Engineer: The target is a DUF4286 domain-containing protein from Bacteroidales.

Target sequence: MIIFNTTYHADNARKDEFIGWLKESYIPTVLEHGLLQEPQLTRIFADNEEEGTSLSLQFKSPDTQALERWHEECGEALLAEMQKRFGDQVLGFSTLLEVIDL

Starting minibinder: SNVSPEEVRRLERRFFDELLPQVRRYLEVRLAEGEQTLQQLKDKLRRPFGPVLGDFPDDFEAFLEAFAAAQ

Computed backbone of the complex, before any changes:
Amino acid sequence: MIIFNTTYHADNARKDEFIGWLKESYIPTVLEHGLLQEPQLTRIFADNEEEGTSLSLQFKSPDTQALERWHEECGEALLAEMQKRFGDQVLGFSTLLEVIDL
Amino acid sequence: SNVSPEEVRRLERRFFDELLPQVRRYLEVRLAEGEQTLQQLKDKLRRPFGPVLGDFPDDFEAFLEAFAAAQ
């Protein structure tokens, strides 16, 4: 089980619109495709939030192969739309985490 | 673990390469307008991205510096 984490930093002027788009379009589209599950959207606390807001968006993937397939079938188009809508006001960085059973 | 570290690094690099146009655009606007220096941008971004970059922090900072030098 893999967590697909993307950390975003959004200008405060666009953060509410960006969060709205994530909740209303991005996340529903990912869930409708079905390979990624269990979305979690969180705000990252930072010392200097005067200009922007940092967010983490996480999904669970069964493995790296499912994640790569999701990216090809769904994720590329979502990224292109994000870049079109928010271009110079949002940036992101993705990391993978392995779930360790408790 | 049944997760290959090599496969994880490959995917993380692929995703980073695809996010680069957005990162580049973000930096271009702020550097070109003179609103922020490269150091101010590095300081602003290090905190939210530092904990999640893993092996990538030096590469990310090196990328930002190389990008700024190309301006």

Analyst: All structures and binding outcomes here are computational predictions, and none has been measured.

Engineer: The first variant combines F16R, K44H and L53S. Binder Phe16 and Leu53 rest on target Phe93, while Lys44 lies against target His9 and forms a salt bridge with Glu51. What happens?

Analyst: It is predicted to bind more tightly and becomes the template, the design that further substitutions build on. His44 hydrogen-bonds to target His9 and Glu51, Ser53 to Thr95, and Arg16 to the Ser94 backbone while still touching Phe93. These bonds may help, but no single substitution can take the credit.

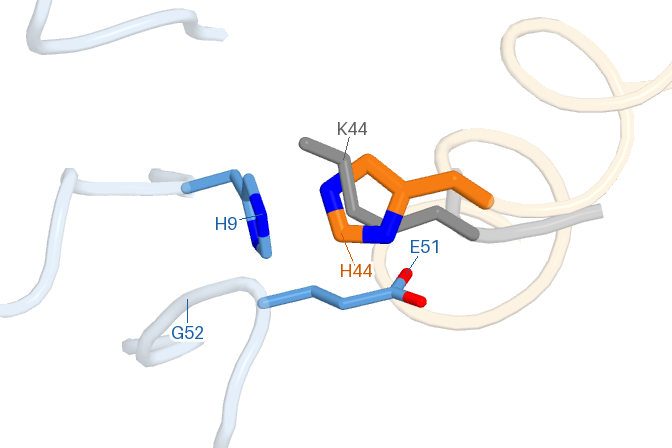
K44H beside target His9, Glu51 and Gly52, with the old side chain gray, the new one orange and target residues blue. In every panel, a dashed line is a polar contact in that particular model; the text follows the consensus of the predictions, so the two can differ.

Engineer: What about E12K with R16K? Binder Glu12 touches target Thr95 and Leu96 and bonds to the latter's backbone, while Arg16 meets Phe93 and Ser94.

Analyst: Predicted binding is weaker, so the template stays. Lys12 keeps only the packing against target Leu96, and Lys16 finds no lasting partner. Losing both backbone hydrogen bonds is a plausible cause.

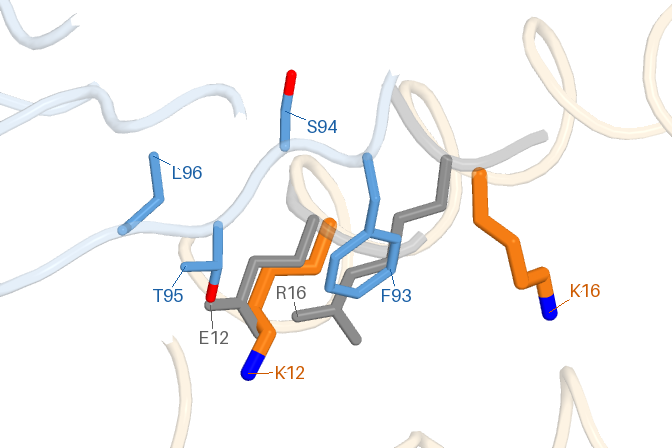
E12K and R16K with target Phe93, Ser94, Thr95 and Leu96.

Engineer: Pro48, in the binder's second helix, leans on target His9. How does P48V fare?

Analyst: It is predicted to stabilize the complex greatly and is carried forward. Val48 touches the same histidine, so the contacts don't explain the gain. Valine may suit the helix better because it has the backbone amide hydrogen that proline lacks.

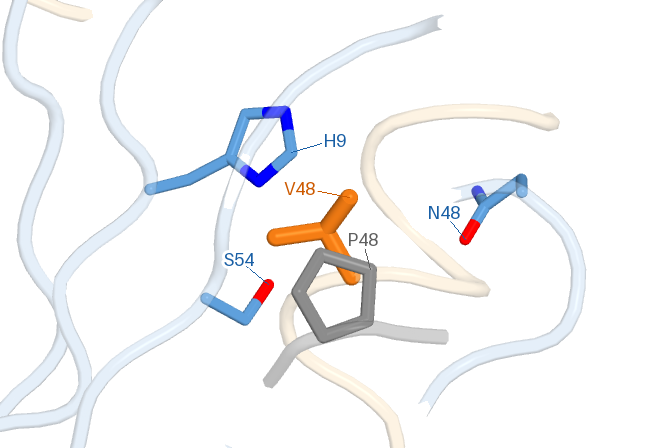
P48V near target His9, Asn48 and Ser54.

Engineer: Next door, binder Phe49 covers target Thr7, His9, Leu91, Gly92 and Phe93. What does F49Y do?

Analyst: This variant is predicted to bind more weakly and is dropped. Tyr49 hydrogen-bonds to the target's Gly92 backbone but leaves Thr7, His9 and Leu91. Accommodating the hydroxyl probably draws the ring away from its broader packing.

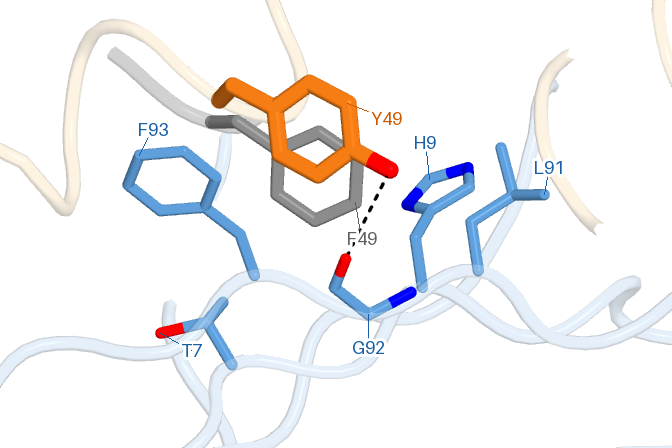
F49Y among target Thr7, His9, Leu91, Gly92 and Phe93.

Engineer: And L19F? Leu19, in the binder's first helix, sits on target strand residues Gly92 and Phe93.

Analyst: Predicted binding is about the same, and the template keeps leucine. Phe19 covers the same two residues, so the larger ring appears to add little here.

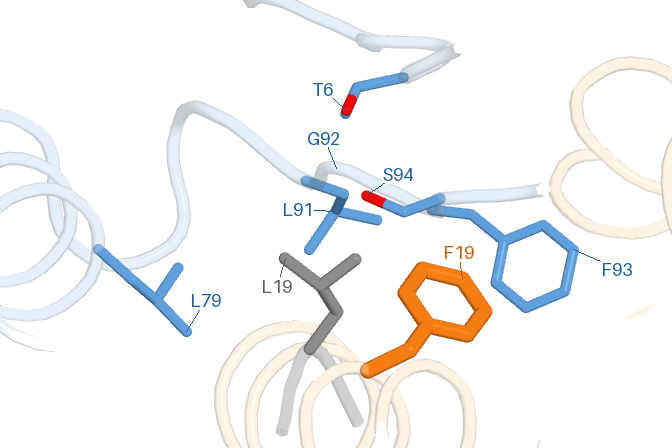
L19F with target Thr6, Leu79 and Leu91 through Ser94.

Engineer: Suppose that leucine shrinks instead, with L19A alongside E7D. Binder Glu7 lies near the like charge of target Glu68.

Analyst: The predicted stability hardly moves, and neither substitution is kept. Ala19 only grazes target Gly92, while Asp7 touches Thr64. Either leucine contributes little in this template or the two changes offset each other.

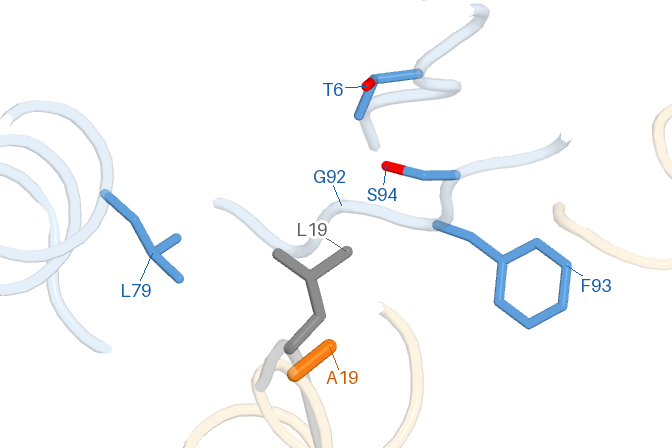
L19A with target Thr6, Leu79, Gly92, Phe93 and Ser94.

Engineer: E7R reverses that charge near target Glu68. It comes with Y26F, where the binder's tyrosine rests on target Leu91. What is the result?

Analyst: There is no appreciable change in predicted binding, so the template stands. Arg7 pairs with target Glu68 and hydrogen-bonds to Thr64, but binder Arg10 loses its own bridge to Glu68, perhaps making an even trade. Phe26 still touches Leu91.

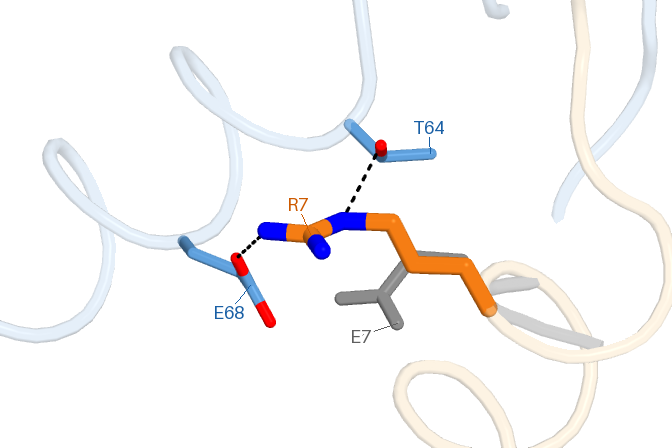
E7R beside target Thr64 and Glu68.

Engineer: How about F15I and R25E? Binder Phe15 nestles among target Phe4, Leu67, His71 and Leu96, and Arg25 lies against target Asp88.

Analyst: Together they are predicted to destabilize the complex and are set aside. Ile15 reaches only target Phe4 and His71, and Glu25 puts a negative charge beside Asp88. Reduced packing, repulsion or both could be responsible.

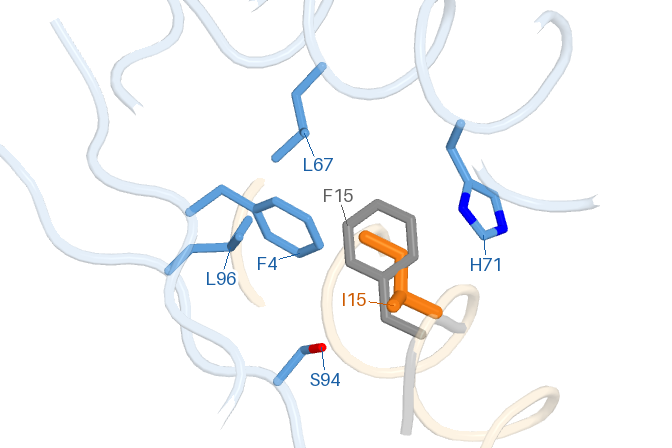
F15I among target Phe4, Leu67, His71, Ser94 and Leu96.

Engineer: Binder Glu33 has no persistent contact with the target. Does E33R matter?

Analyst: Predicted binding is essentially unchanged, and glutamate stays. Arg33 finds no partner either, which probably explains why both charges are tolerated.

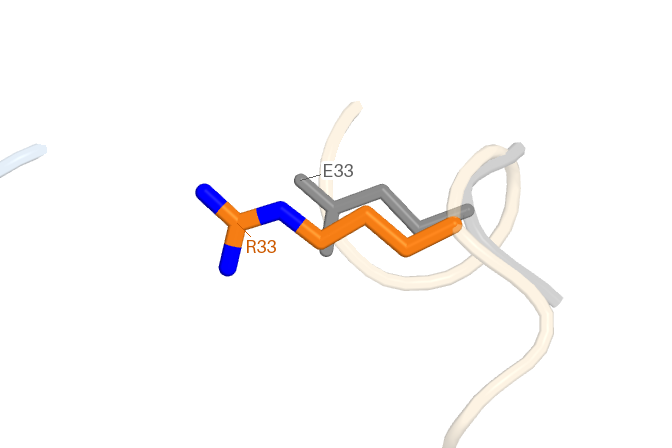
E33R, with no target residue near enough to draw.

Engineer: What if L19F is paired with S53L? Binder Leu19 contacts target Gly92 and Phe93, and Ser53, in a binder loop, just brushes target Thr95.

Analyst: The pair is predicted to bind more tightly and becomes the template. Phe19 keeps both contacts, and the restored Leu53 joins it on target Phe93. Since L19F alone made little difference, the gain likely comes from Leu53 or from the two hydrophobic side chains acting together.

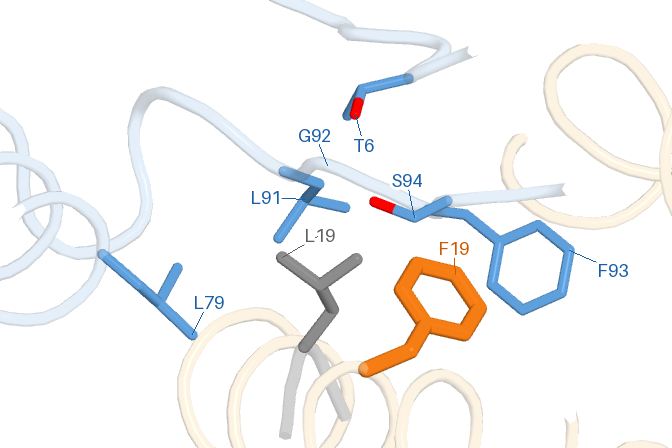
L19F near target Thr6, Leu79 and Leu91 through Ser94.

Engineer: Now take V48N with F49M. Binder Val48 touches target His9, and Phe49 spans Thr7, His9, Leu91 and Phe93.

Analyst: A large destabilization is predicted, so both are discarded. The binder's Asn48 stays on His9 and hydrogen-bonds to the target's own Asn48, but Met49 makes only glancing contacts. A flexible chain may be a poor replacement for the flat ring, though asparagine, which tends to disfavor helices, could share the blame.

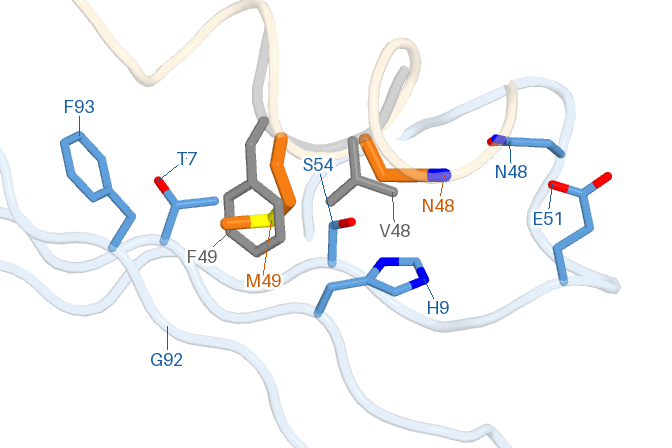
V48N and F49M with target Thr7, His9, Asn48, Gly92 and Phe93.

Engineer: In this template, binder Glu7 hydrogen-bonds to target Thr64 and touches Gln65. What about E7D alone?

Analyst: It is predicted to bind about as tightly and isn't adopted. The shorter Asp7 keeps the Thr64 bond and gives up Gln65, suggesting that the latter contact matters little.

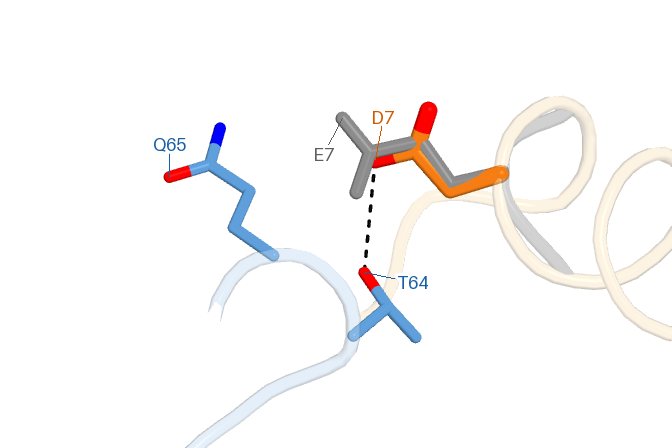
E7D beside target Thr64 and Gln65.

Engineer: Consider R10A, R14K and E18D together. Both binder arginines form salt bridges with target Glu68, and Arg14 also with Glu72. Binder Glu18 bonds to target His71, touches Leu79 and sits near Glu76.

Analyst: Predicted stability stays level, and the template is retained. Ala10 loses contact, but Lys14 still pairs with target Glu68, and Asp18 keeps His71 and Leu79. The additional salt bridges seem dispensable, at least in this combination.

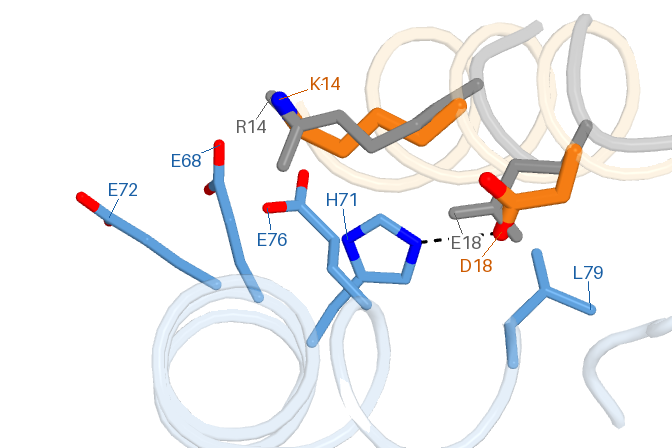
R14K and E18D facing target Glu68, His71, Glu72, Glu76 and Leu79.

Engineer: What comes of F19L, H44K and V48I? Binder Phe19 lies on target Gly92 and Phe93, His44 bonds to target His9 and Glu51, and Val48 touches His9.

Analyst: This variant is predicted to bind far more weakly and is rejected. Lys44 touches target Glu51 but makes neither hydrogen bond, while Leu19 and Ile48 keep their predecessors' partners. The lost bonds or the smaller side chain at 19 might contribute, but this variant can't separate the three changes.

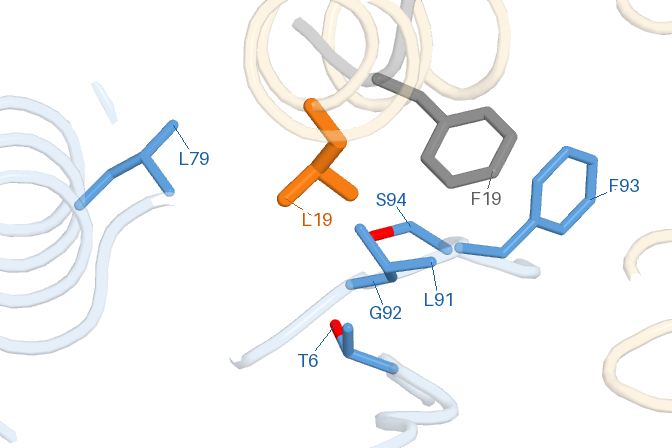
F19L with target Thr6, Leu79 and Leu91 through Ser94.

Engineer: Binder Arg16 now only skims target Phe93. How does the reversion R16F turn out?

Analyst: It is predicted to stabilize the complex and enters the template. Phe16 settles against target Phe93, although binder Leu53 loses that contact. Ring-to-ring packing probably suits this spot better than a loosely placed charge.

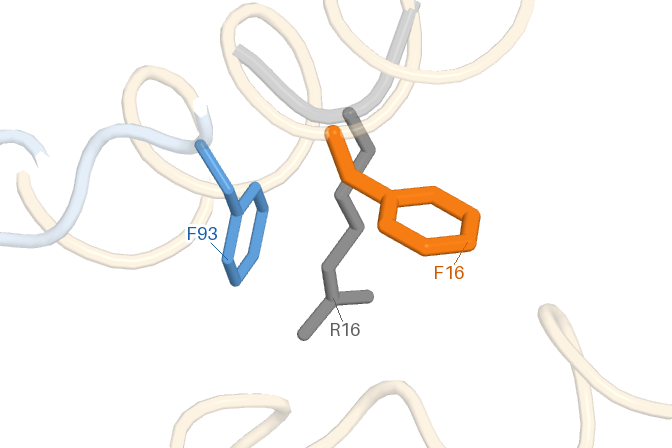
R16F beside target Phe93.

Engineer: And R10I with F19N? Binder Arg10 pairs with target Glu68, and Phe19 still covers Gly92 and Phe93.

Analyst: Weaker binding is predicted, so neither is kept. Ile10 has no steady partner, while Asn19 retains both contacts and bonds to the target's Gly92 backbone. An earlier variant tolerated losing Arg10, which points tentatively to the cost of replacing a large hydrophobic ring with an amide.

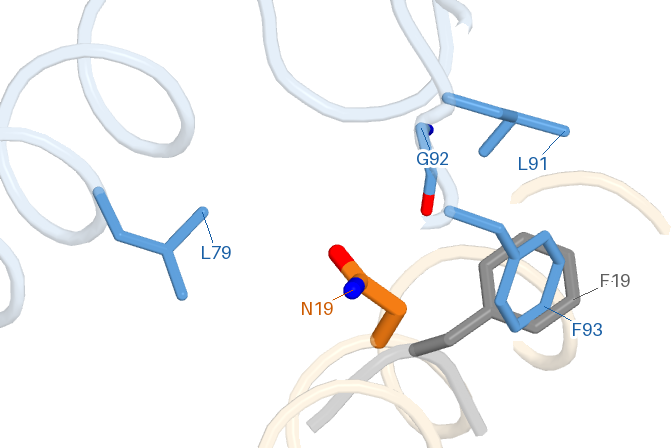
F19N near target Leu79, Leu91, Gly92 and Phe93.

Engineer: What do H44K and V48I do with Phe19 left in place? As before, binder His44 bonds to target His9 and Glu51, and Val48 rests on His9.

Analyst: The complex is predicted to be about as stable, and the template holds. Lys44 lies against both target residues and bonds to the Glu51 backbone, while Ile48 stays on His9. That implicates F19L in the earlier large loss, though the template has since changed at position 16 and the lysine sits differently.

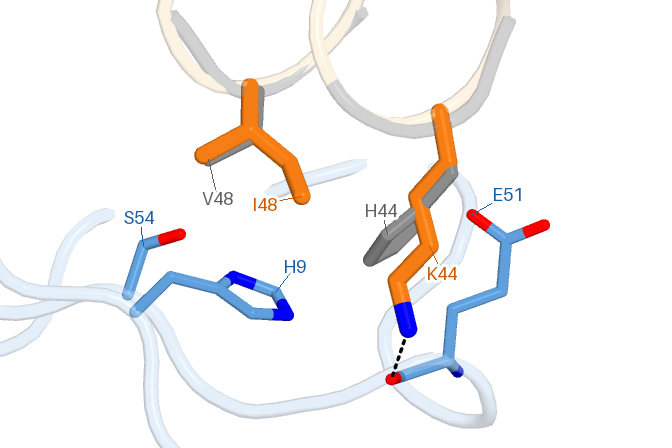
H44K and V48I with target His9, Glu51 and Ser54.

Engineer: Binder Gln22 hydrogen-bonds to the backbone of target Gly92. What follows from Q22F?

Analyst: It is predicted to destabilize the complex severely, so glutamine remains. Phe22 meets target Leu79, Met82 and Gln83 but cannot make that bond, and binder Phe15 loses target Leu96. The bulky ring may both remove a polar anchor and shift the helix.

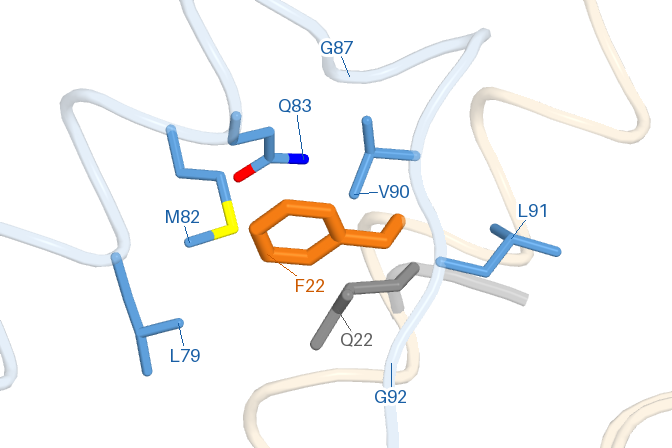
Q22F among target Leu79, Met82, Gln83 and Gly92.

Engineer: Which design comes out best overall?

Analyst: The template carrying L19F, K44H and P48V, with positions 16 and 53 back at their starting residues. It is predicted to bind far more tightly than the starting design.

Final sequence: SNVSPEEVRRLERRFFDEFLPQVRRYLEVRLAEGEQTLQQLKDHLRRVFGPVLGDFPDDFEAFLEAFAAAQ

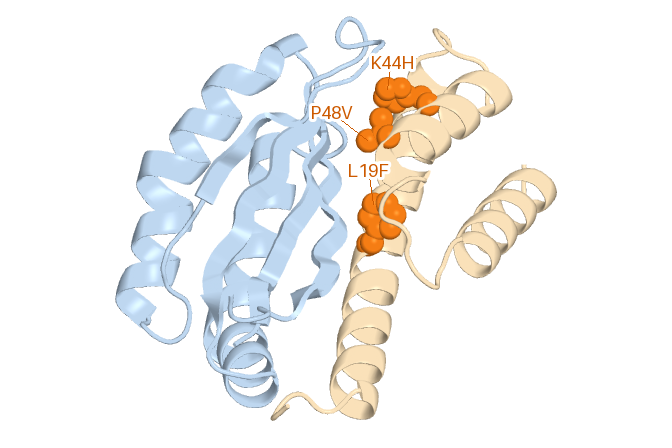
The final complex, with the target pale blue, the binder pale orange and the side chains that differ from the start as orange spheres.

Engineer: So what does this target want from a binder?

Analyst: The predictions favor hydrophobic rings against its strands: binder Phe16, Phe19 and Phe49 around target Phe93, and Phe15 among target Phe4, Leu67, His71 and Leu96. Support for Phe15 and Phe19 comes from combined substitutions, as does that for Leu53. They also favor binder Gln22 bonding to the target's backbone, and valine over proline at 48. Binder His44 suits target His9 and Glu51, though lysine paired with Ile48 can do about as well.

Binder positions 7, 10 and 33 look permissive, and extra salt bridges seem to offer little. The predictions argue against tyrosine at 49 and phenylalanine at 22 and, less directly, against methionine at 49, asparagine at 19 and lysines at 12 and 16.